# Swapping residues in a minibinder for an MmcQ/YjbR protein

The target is an MmcQ/YjbR family DNA-binding protein from Bacillota.

Target sequence: MQYEEIRAYCLDKQGAMETFPFGDDVAVMKIGNKMFALLSHRDGISHISLKCEPDVSEVLREQYAAIKPGYHLNKRHWNTVELDETIPAEEIIGMVDRSYNLVFKSLKKAEREAISAFKCYR

Starting binder: GISEEAKEKLKEYFKKKFKDEEDIDLKNIYSEIDSGNLEKFKENFRKIGMLSYFAKSINEIVKKYQ

Co-folded model of the target and the binder:
């Protein structure tokens, strides 16, 4: 799955915003004030960092060599995925969905309600 | 290596930069600074795409307090 496809998938999530708080080399996907994906593309290599429950994060790292702990991120809850085409696209999409849902559930009630209300116009 | 004063200034810098960032592991950042392995510290920022943002400040702090 290519960088542009994953970027588009992240941005299709309800309430998702692309931000650049740490410069142009990493796109930080947010809902509310919280990150759910960090996307980078440099020298032909793409990475995506995603939030996941700790036990699932460990299983994914054991299953896929391209998945490493999220360095300088909370390693129990963040994985960094190299997009080297060894991971099926549906698995990457599932990891994005899982990260989005975890972060959505962690938002304050007012933020969740604002995002859900926007969804009613689809 | 990295002088003890440079280590303290780096920790102060990142504490300010990541204030209220719950997903950033400041304890790990401090541990890597304390190790004195500047190249590993920088590489771990590169892996999440943040090195270009921080590199100049890291180098300036290390040089100033060397």
């Amino acid at each position: 799955m290519q960088y542009e496809e994953i970027r588009a998938y992240c941005l299709d999530k309800q309430g998702a915003m692309e931000t650049f708080p740490f410069g142009d080399d990493v796109a930080v996907m947010k809902i509310g004030n919280k990150m759910f994906a960090l996307l980078s593309h440099r020298d032909g290599i793409s990475h995506i960092s995603l939030k996941c429950e700790p036990d699932v994060s460990e299983v994914l790292r054991e299953q896929y060599a391209a998945i490493k702990p999220g360095y300088h991120l909370n390693k129990r809850h963040w994985n960094t995925v190299e997009l080297d085409e060894t991971i099926p696209a549906e698995e990457i999409i599932g990891m994005v969905d899982r990260s989005y849902n975890l972060v959505f559930k962690s938002l304050k009630k007012a933020e969740r309600e604002a995002i859900s209300a926007f969804k009613c116009y689809r | 290596g990295i002088s003890e004063e440079a280590k303290e200034k780096l920790k102060e810098y990142f504490k300010k930069k990541f204030k209220d960032e719950e997903d950033i592991d400041l304890k790990n950042i401090y541990s890597e600074i304390d190790s004195g392995n500047l190249e590993k510290f920088k590489e771990n920022f590169r892996k999440i795409g943040m090195l270009s943002y921080f590199a100049k400040s890291i180098n300036e702090i290390v040089k100033k307090y060397q």

All structures here, and all verdicts on whether binding rises, falls or holds, are computed rather than measured.

## K47H

What does swapping K47H into the starting binder do to binding?

Prediction: Binding becomes much stronger.

In helix 3, the lysine touches only target Y71. Histidine keeps that contact, adds target K68 and T80, and hydrogen-bonds to the backbone of target P69, while its own backbone bonds to target R42. A compact polar ring probably suits this patch better than a flexible chain. This design becomes the reference, the base for further swaps.

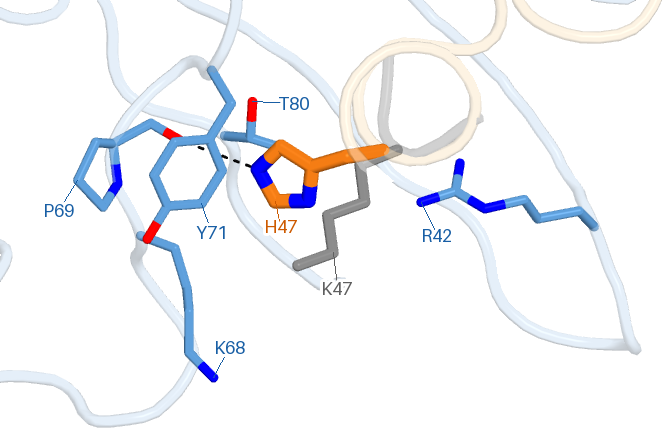
K47H beside target R42, K68, P69, Y71 and T80, with the old side chain gray, the new one orange and target residues blue. These views use one predicted model apiece and draw its polar contacts as dashes; the description keeps to bonds found in a majority of the models.

## I29H

Which way does binding move with I29H?

Prediction: Sharply downward.

This helix 2 position still touches target H72 and gains a hydrogen bond to target K75, but binder E32 loses its bond to H72. The polar ring may disturb an arrangement that isoleucine supports.

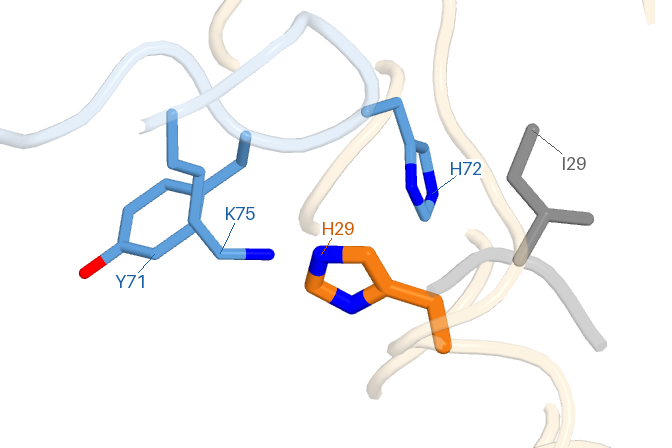
I29H near target Y71, H72 and K75.

## E32Q/S52H

Is E32Q/S52H bad news for binding?

Prediction: Yes, binding suffers badly.

In the reference, binder E32 hydrogen-bonds to target H72, and binder S52 to target D25. The variant cannot be placed reliably, so either the lost charge or the added bulk could be responsible.

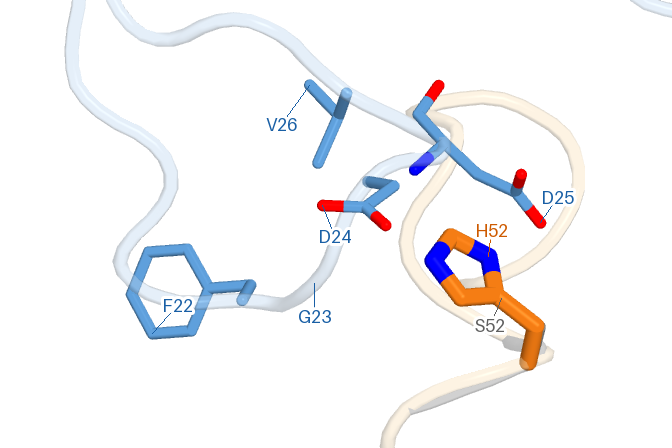
S52H overlaid on the reference pose, near target F22, D25 and V26.

## D23N/D25S

What consequence does D23N/D25S have for binding?

Prediction: Binding becomes much weaker.

Both loop positions keep their backbone hydrogen bonds, but neutral N23 loses the salt bridge to target K51. Binder R46 also loses contacts with target R42 and D43. The loop's negative charge probably matters, though neither swap is tested alone.

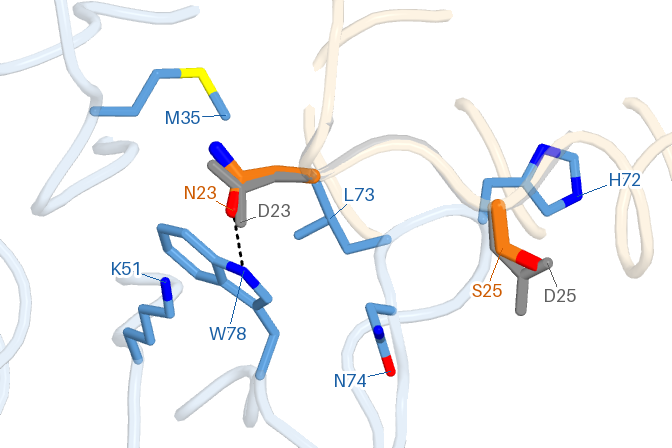
D23N/D25S among target K51, H72, N74 and W78.

## N44G/M50R

In which direction does N44G/M50R shift binding?

Prediction: Steeply downward.

Binder N44 normally rests against target Y71 and H72, and binder M50 against target F22. No trustworthy pose emerges for the variant. Glycine may loosen helix 3, and arginine may bring unwelcome charge to a nonpolar contact.

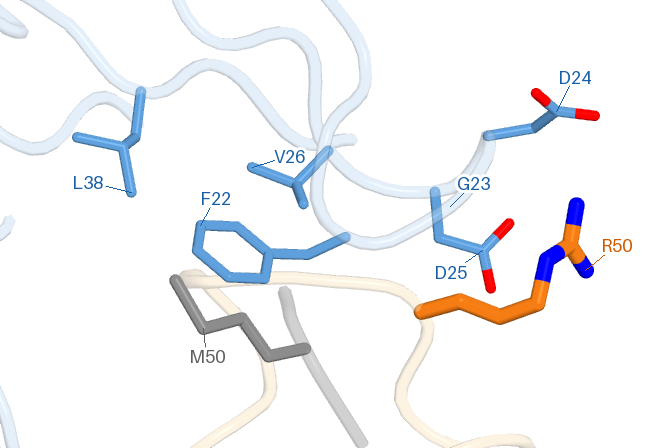
M50R superimposed on the reference pose, near target F22, V26 and L38.

## N28E/F41L

Does N28E/F41L spell trouble for binding?

Prediction: No, binding rises.

In helix 2, N28 only grazes target H72. Glutamate lies against it, hydrogen-bonds to its backbone and forms a salt bridge with target K75, which now pairs with binder D25 too. These gains plausibly outweigh the reduced H72 contact at binder position 41, although the swaps are not separated. Both enter the reference.

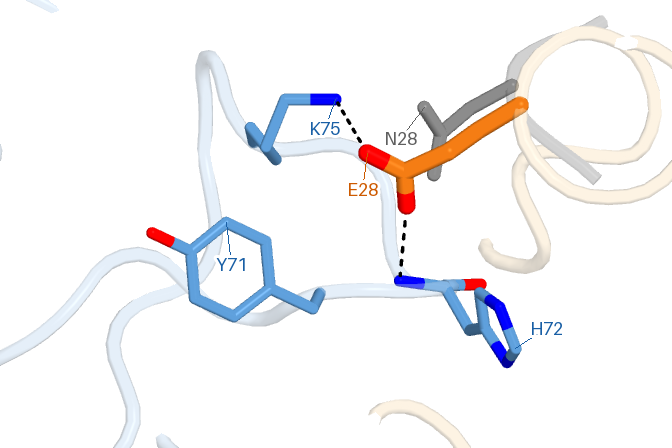
N28E beside target Y71, H72 and K75.

## L41F/M50R

How does L41F/M50R affect binding?

Prediction: Binding becomes much weaker.

The variant has no dependable pose. Since earlier references accommodate F41, suspicion falls on the arginine, which again replaces a nonpolar partner of target F22 with a charged one.

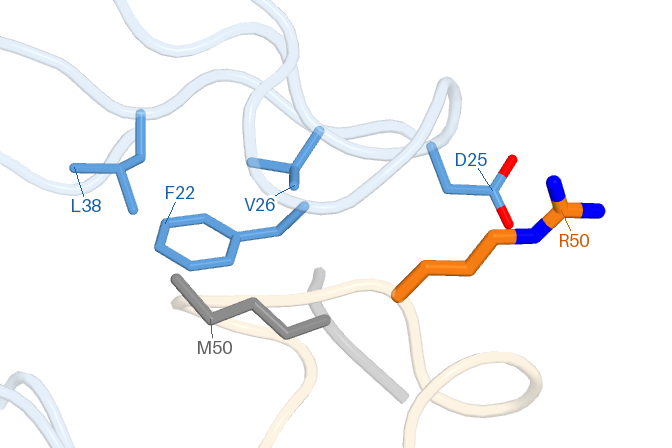
M50R laid over the reference pose, near target F22, D25, V26 and L38.

## N44V/S52R

Which way does N44V/S52R take binding?

Prediction: Far downward.

Valine keeps contact with target H72 but loses Y71. Arginine gives up serine's hydrogen bond to target D25 and finds no lasting partner. Binder E32 and F45 also leave H72. Small polar side chains may fit both swapped sites better.

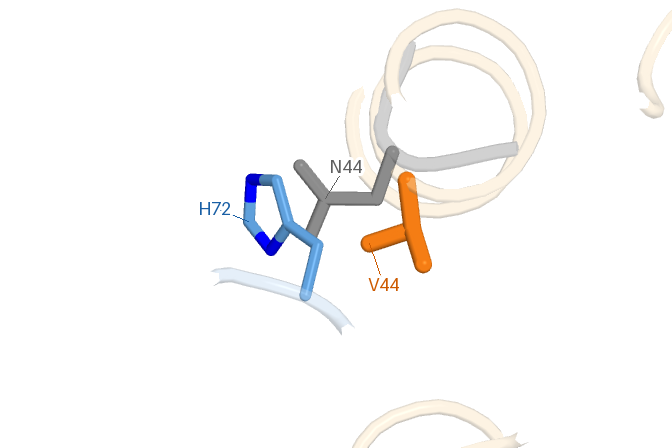
N44V beside target H72, with the old binder overlaid on the new pose.

## H47K/S52G

Does H47K/S52G hurt binding?

Prediction: Yes, binding suffers.

Restoring lysine shrinks histidine's network to target Y71 alone, while glycine has no hydroxyl to offer target D25. The salt bridge from binder D25 to target K75 also disappears. The result agrees with histidine's earlier advantage, though glycine's share is unknown.

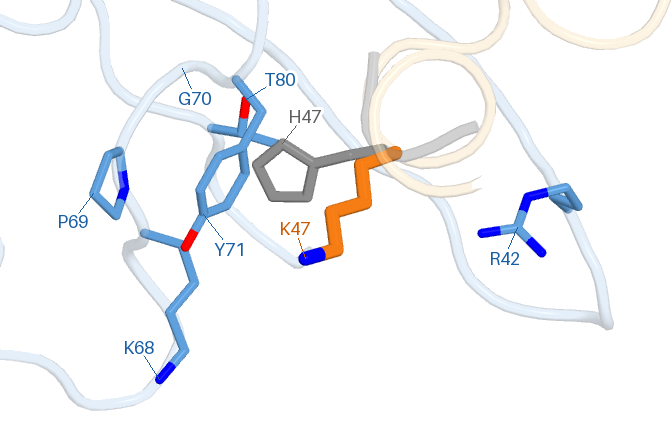
H47K facing target R42, K68, P69, Y71 and T80.

## M50L

What happens to binding with M50L?

Prediction: It becomes much weaker.

In helix 4, leucine retains target F22 and adds V26, while binder H47 loses a hydrogen bond to target T80. These contacts hardly explain so large a drop. Perhaps unbranched methionine adapts to the site more easily.

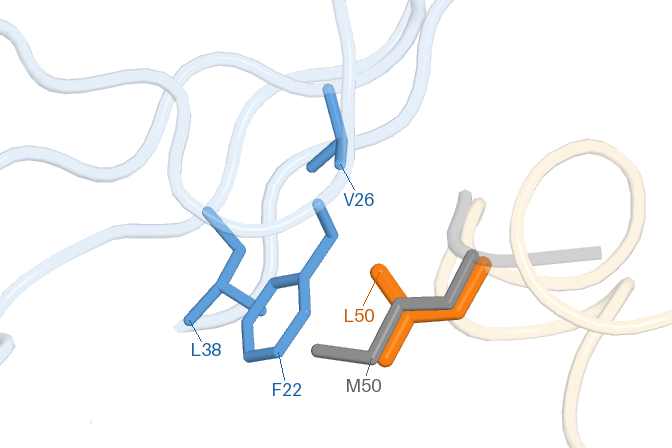
M50L against target F22, V26 and L38.

## D23E/D25A

In which direction does binding go with D23E/D25A?

Prediction: Sharply downward.

Glutamate preserves binder D23's contacts, but alanine cannot form binder D25's salt bridge to target K75. Binder R46 also loses contacts with target R42, and gains elsewhere apparently fail to compensate. The missing charge is a likely cause, though the longer acid could also strain the loop.

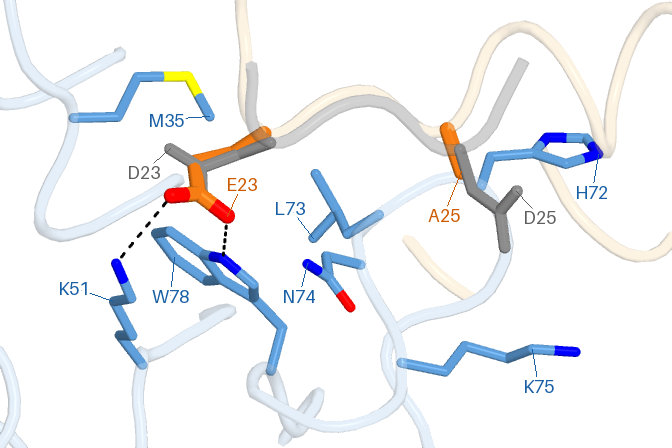
D23E/D25A among target K51, H72, L73, K75 and W78.

## L41A

Is L41A bad news for binding?

Prediction: Yes, binding declines.

Both residues merely brush target H72, so direct contact offers no explanation. Binder R46 and H47 lose their backbone hydrogen bonds to target R42, suggesting that a larger side chain here helps position helix 3.

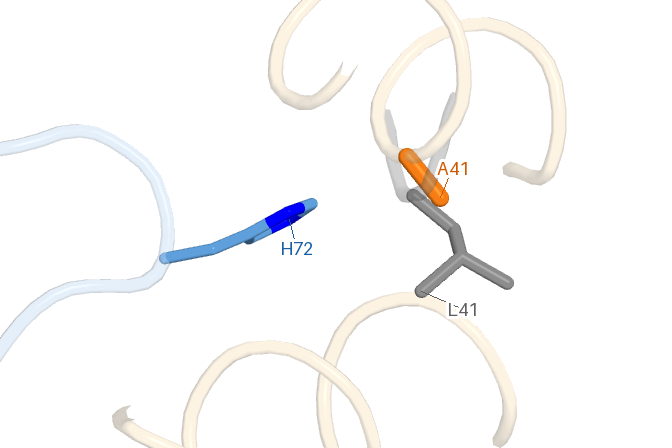
L41A near target H72.

## E21Y/S31K

What consequence does E21Y/S31K have for binding?

Prediction: Binding becomes stronger.

Loop residue E21 has no stable target partner, whereas tyrosine nestles against target P21, F22, K30 and M35 and hydrogen-bonds to K30. Its ring and hydroxyl seem well matched to this largely nonpolar patch. Binder position 31 makes no lasting target contact either way, though an indirect contribution remains possible. Both swaps join the reference.

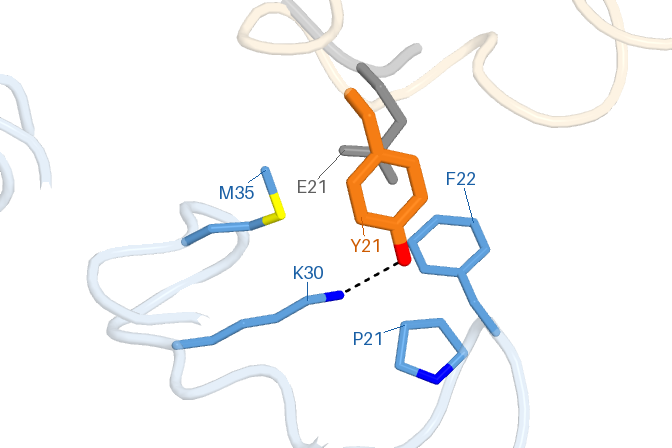
E21Y beside target P21, F22, K30 and M35.

## E28D/R46F

Which way does binding move with E28D/R46F?

Prediction: Downward.

Aspartate keeps the salt bridge to target K75 but seems too short to reach H72. Phenylalanine forfeits arginine's salt bridge to target D43 and most contact with R42, and binder H47 loses part of its network. Either swap could be costly.

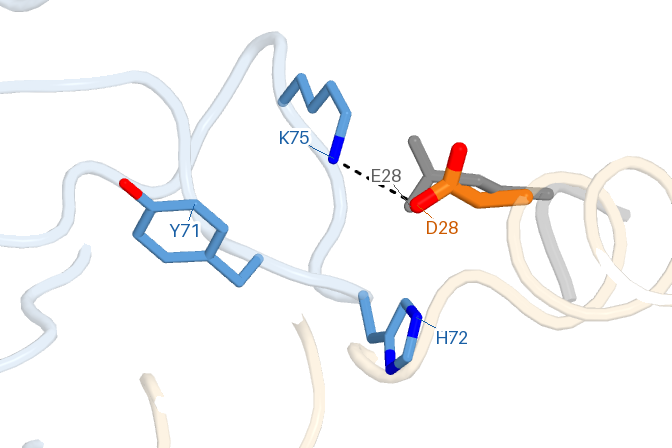
E28D near target Y71, H72 and K75.

## F45L/I48S

Is F45L/I48S a setback for binding?

Prediction: Yes, binding suffers.

Leucine still meets target H72, but serine abandons isoleucine's contact with target L73. Neighboring binder H47 loses target K68 and P69. Nonpolar bulk may help seat this stretch of helix 3.

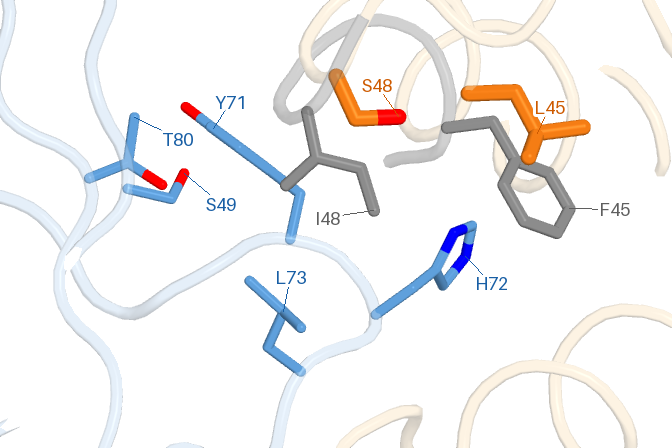
F45L/I48S near target Y71, H72, L73 and T80.

## Y21R/F54Y

What does Y21R/F54Y do to binding?

Prediction: Binding becomes much weaker.

Both original rings touch target F22, and the variant's placement is too uncertain to interpret. Arginine may be repelled by target K30, or the new hydroxyl at binder position 54 may sit poorly in nonpolar surroundings.

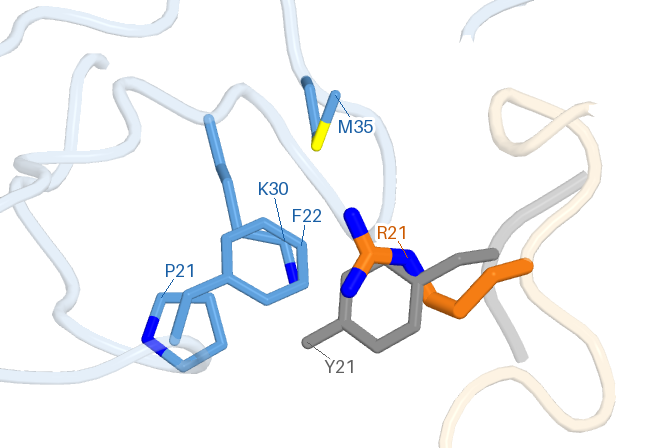
Y21R overlaid on the reference pose, near target P21, F22, K30 and M35.

## K40L

In which direction, if any, does K40L shift binding?

Prediction: Neither; binding stays about the same.

Neither side chain at this helix 3 position steadily engages the target, which probably explains the indifference. The reference keeps lysine.

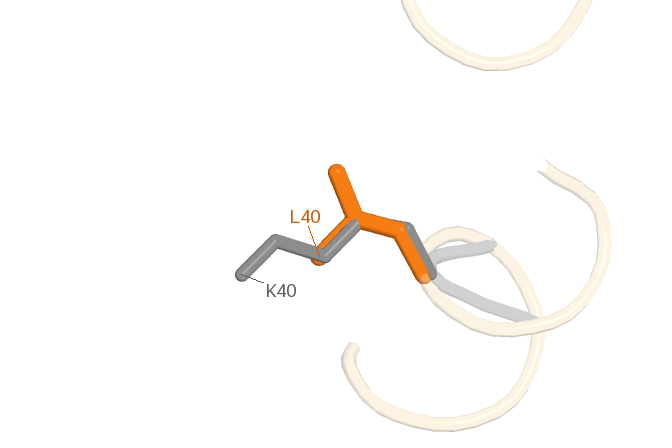
K40L, with no target residue close enough to show.

## E22S/Y53I

Does E22S/Y53I spell trouble for binding?

Prediction: Yes, binding falls greatly.

Serine removes the loop's salt bridge to target K34. In helix 4, isoleucine keeps target F22 but trades G23 for V26, while binder Y21 loses packing against target K30. Both the lost charge and the lost ring may matter.

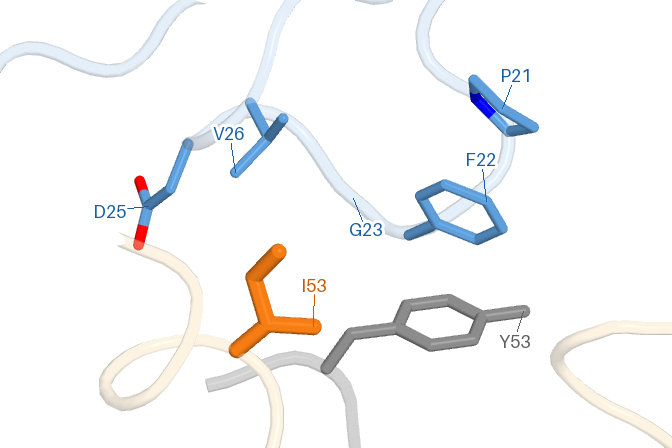
Y53I beside target F22, G23 and V26.

## What this target wants

The best design overall carries E21Y/N28E/S31K/F41L/K47H and is predicted to bind far better than the start, with a confidently modelled interface.

Final binder: GISEEAKEKLKEYFKKKFKDYEDIDLKEIYKEIDSGNLEKLKENFRHIGMLSYFAKSINEIVKKYQ

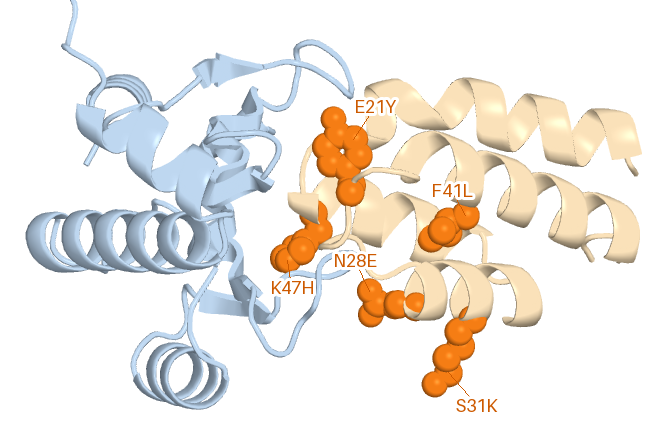
The final complex, with the target pale blue, the binder pale orange and side chains changed from the start as orange spheres.

The predictions favor aromatic and nonpolar side chains around target F22, supplied by binder F18, Y21, M50, Y53 and F54. They favor acids facing the target's lysines: binder E22 for K34, D23 for K51, and D25 and E28 for K75. Around target Y71, H72 and L73, they favor histidine at binder position 47, supported by nonpolar I29, F45 and I48 and polar E32 and N44. Binder R46 and S52 provide partners for target D43 and D25, respectively.

Single swaps argue against histidine at binder position 29, alanine at 41, lysine at 47 and even the seemingly mild leucine at 50. With less certainty about each residue, paired swaps argue against neutralizing the acidic loop, placing arginine beside target F22 or putting a bulky side chain at binder position 52.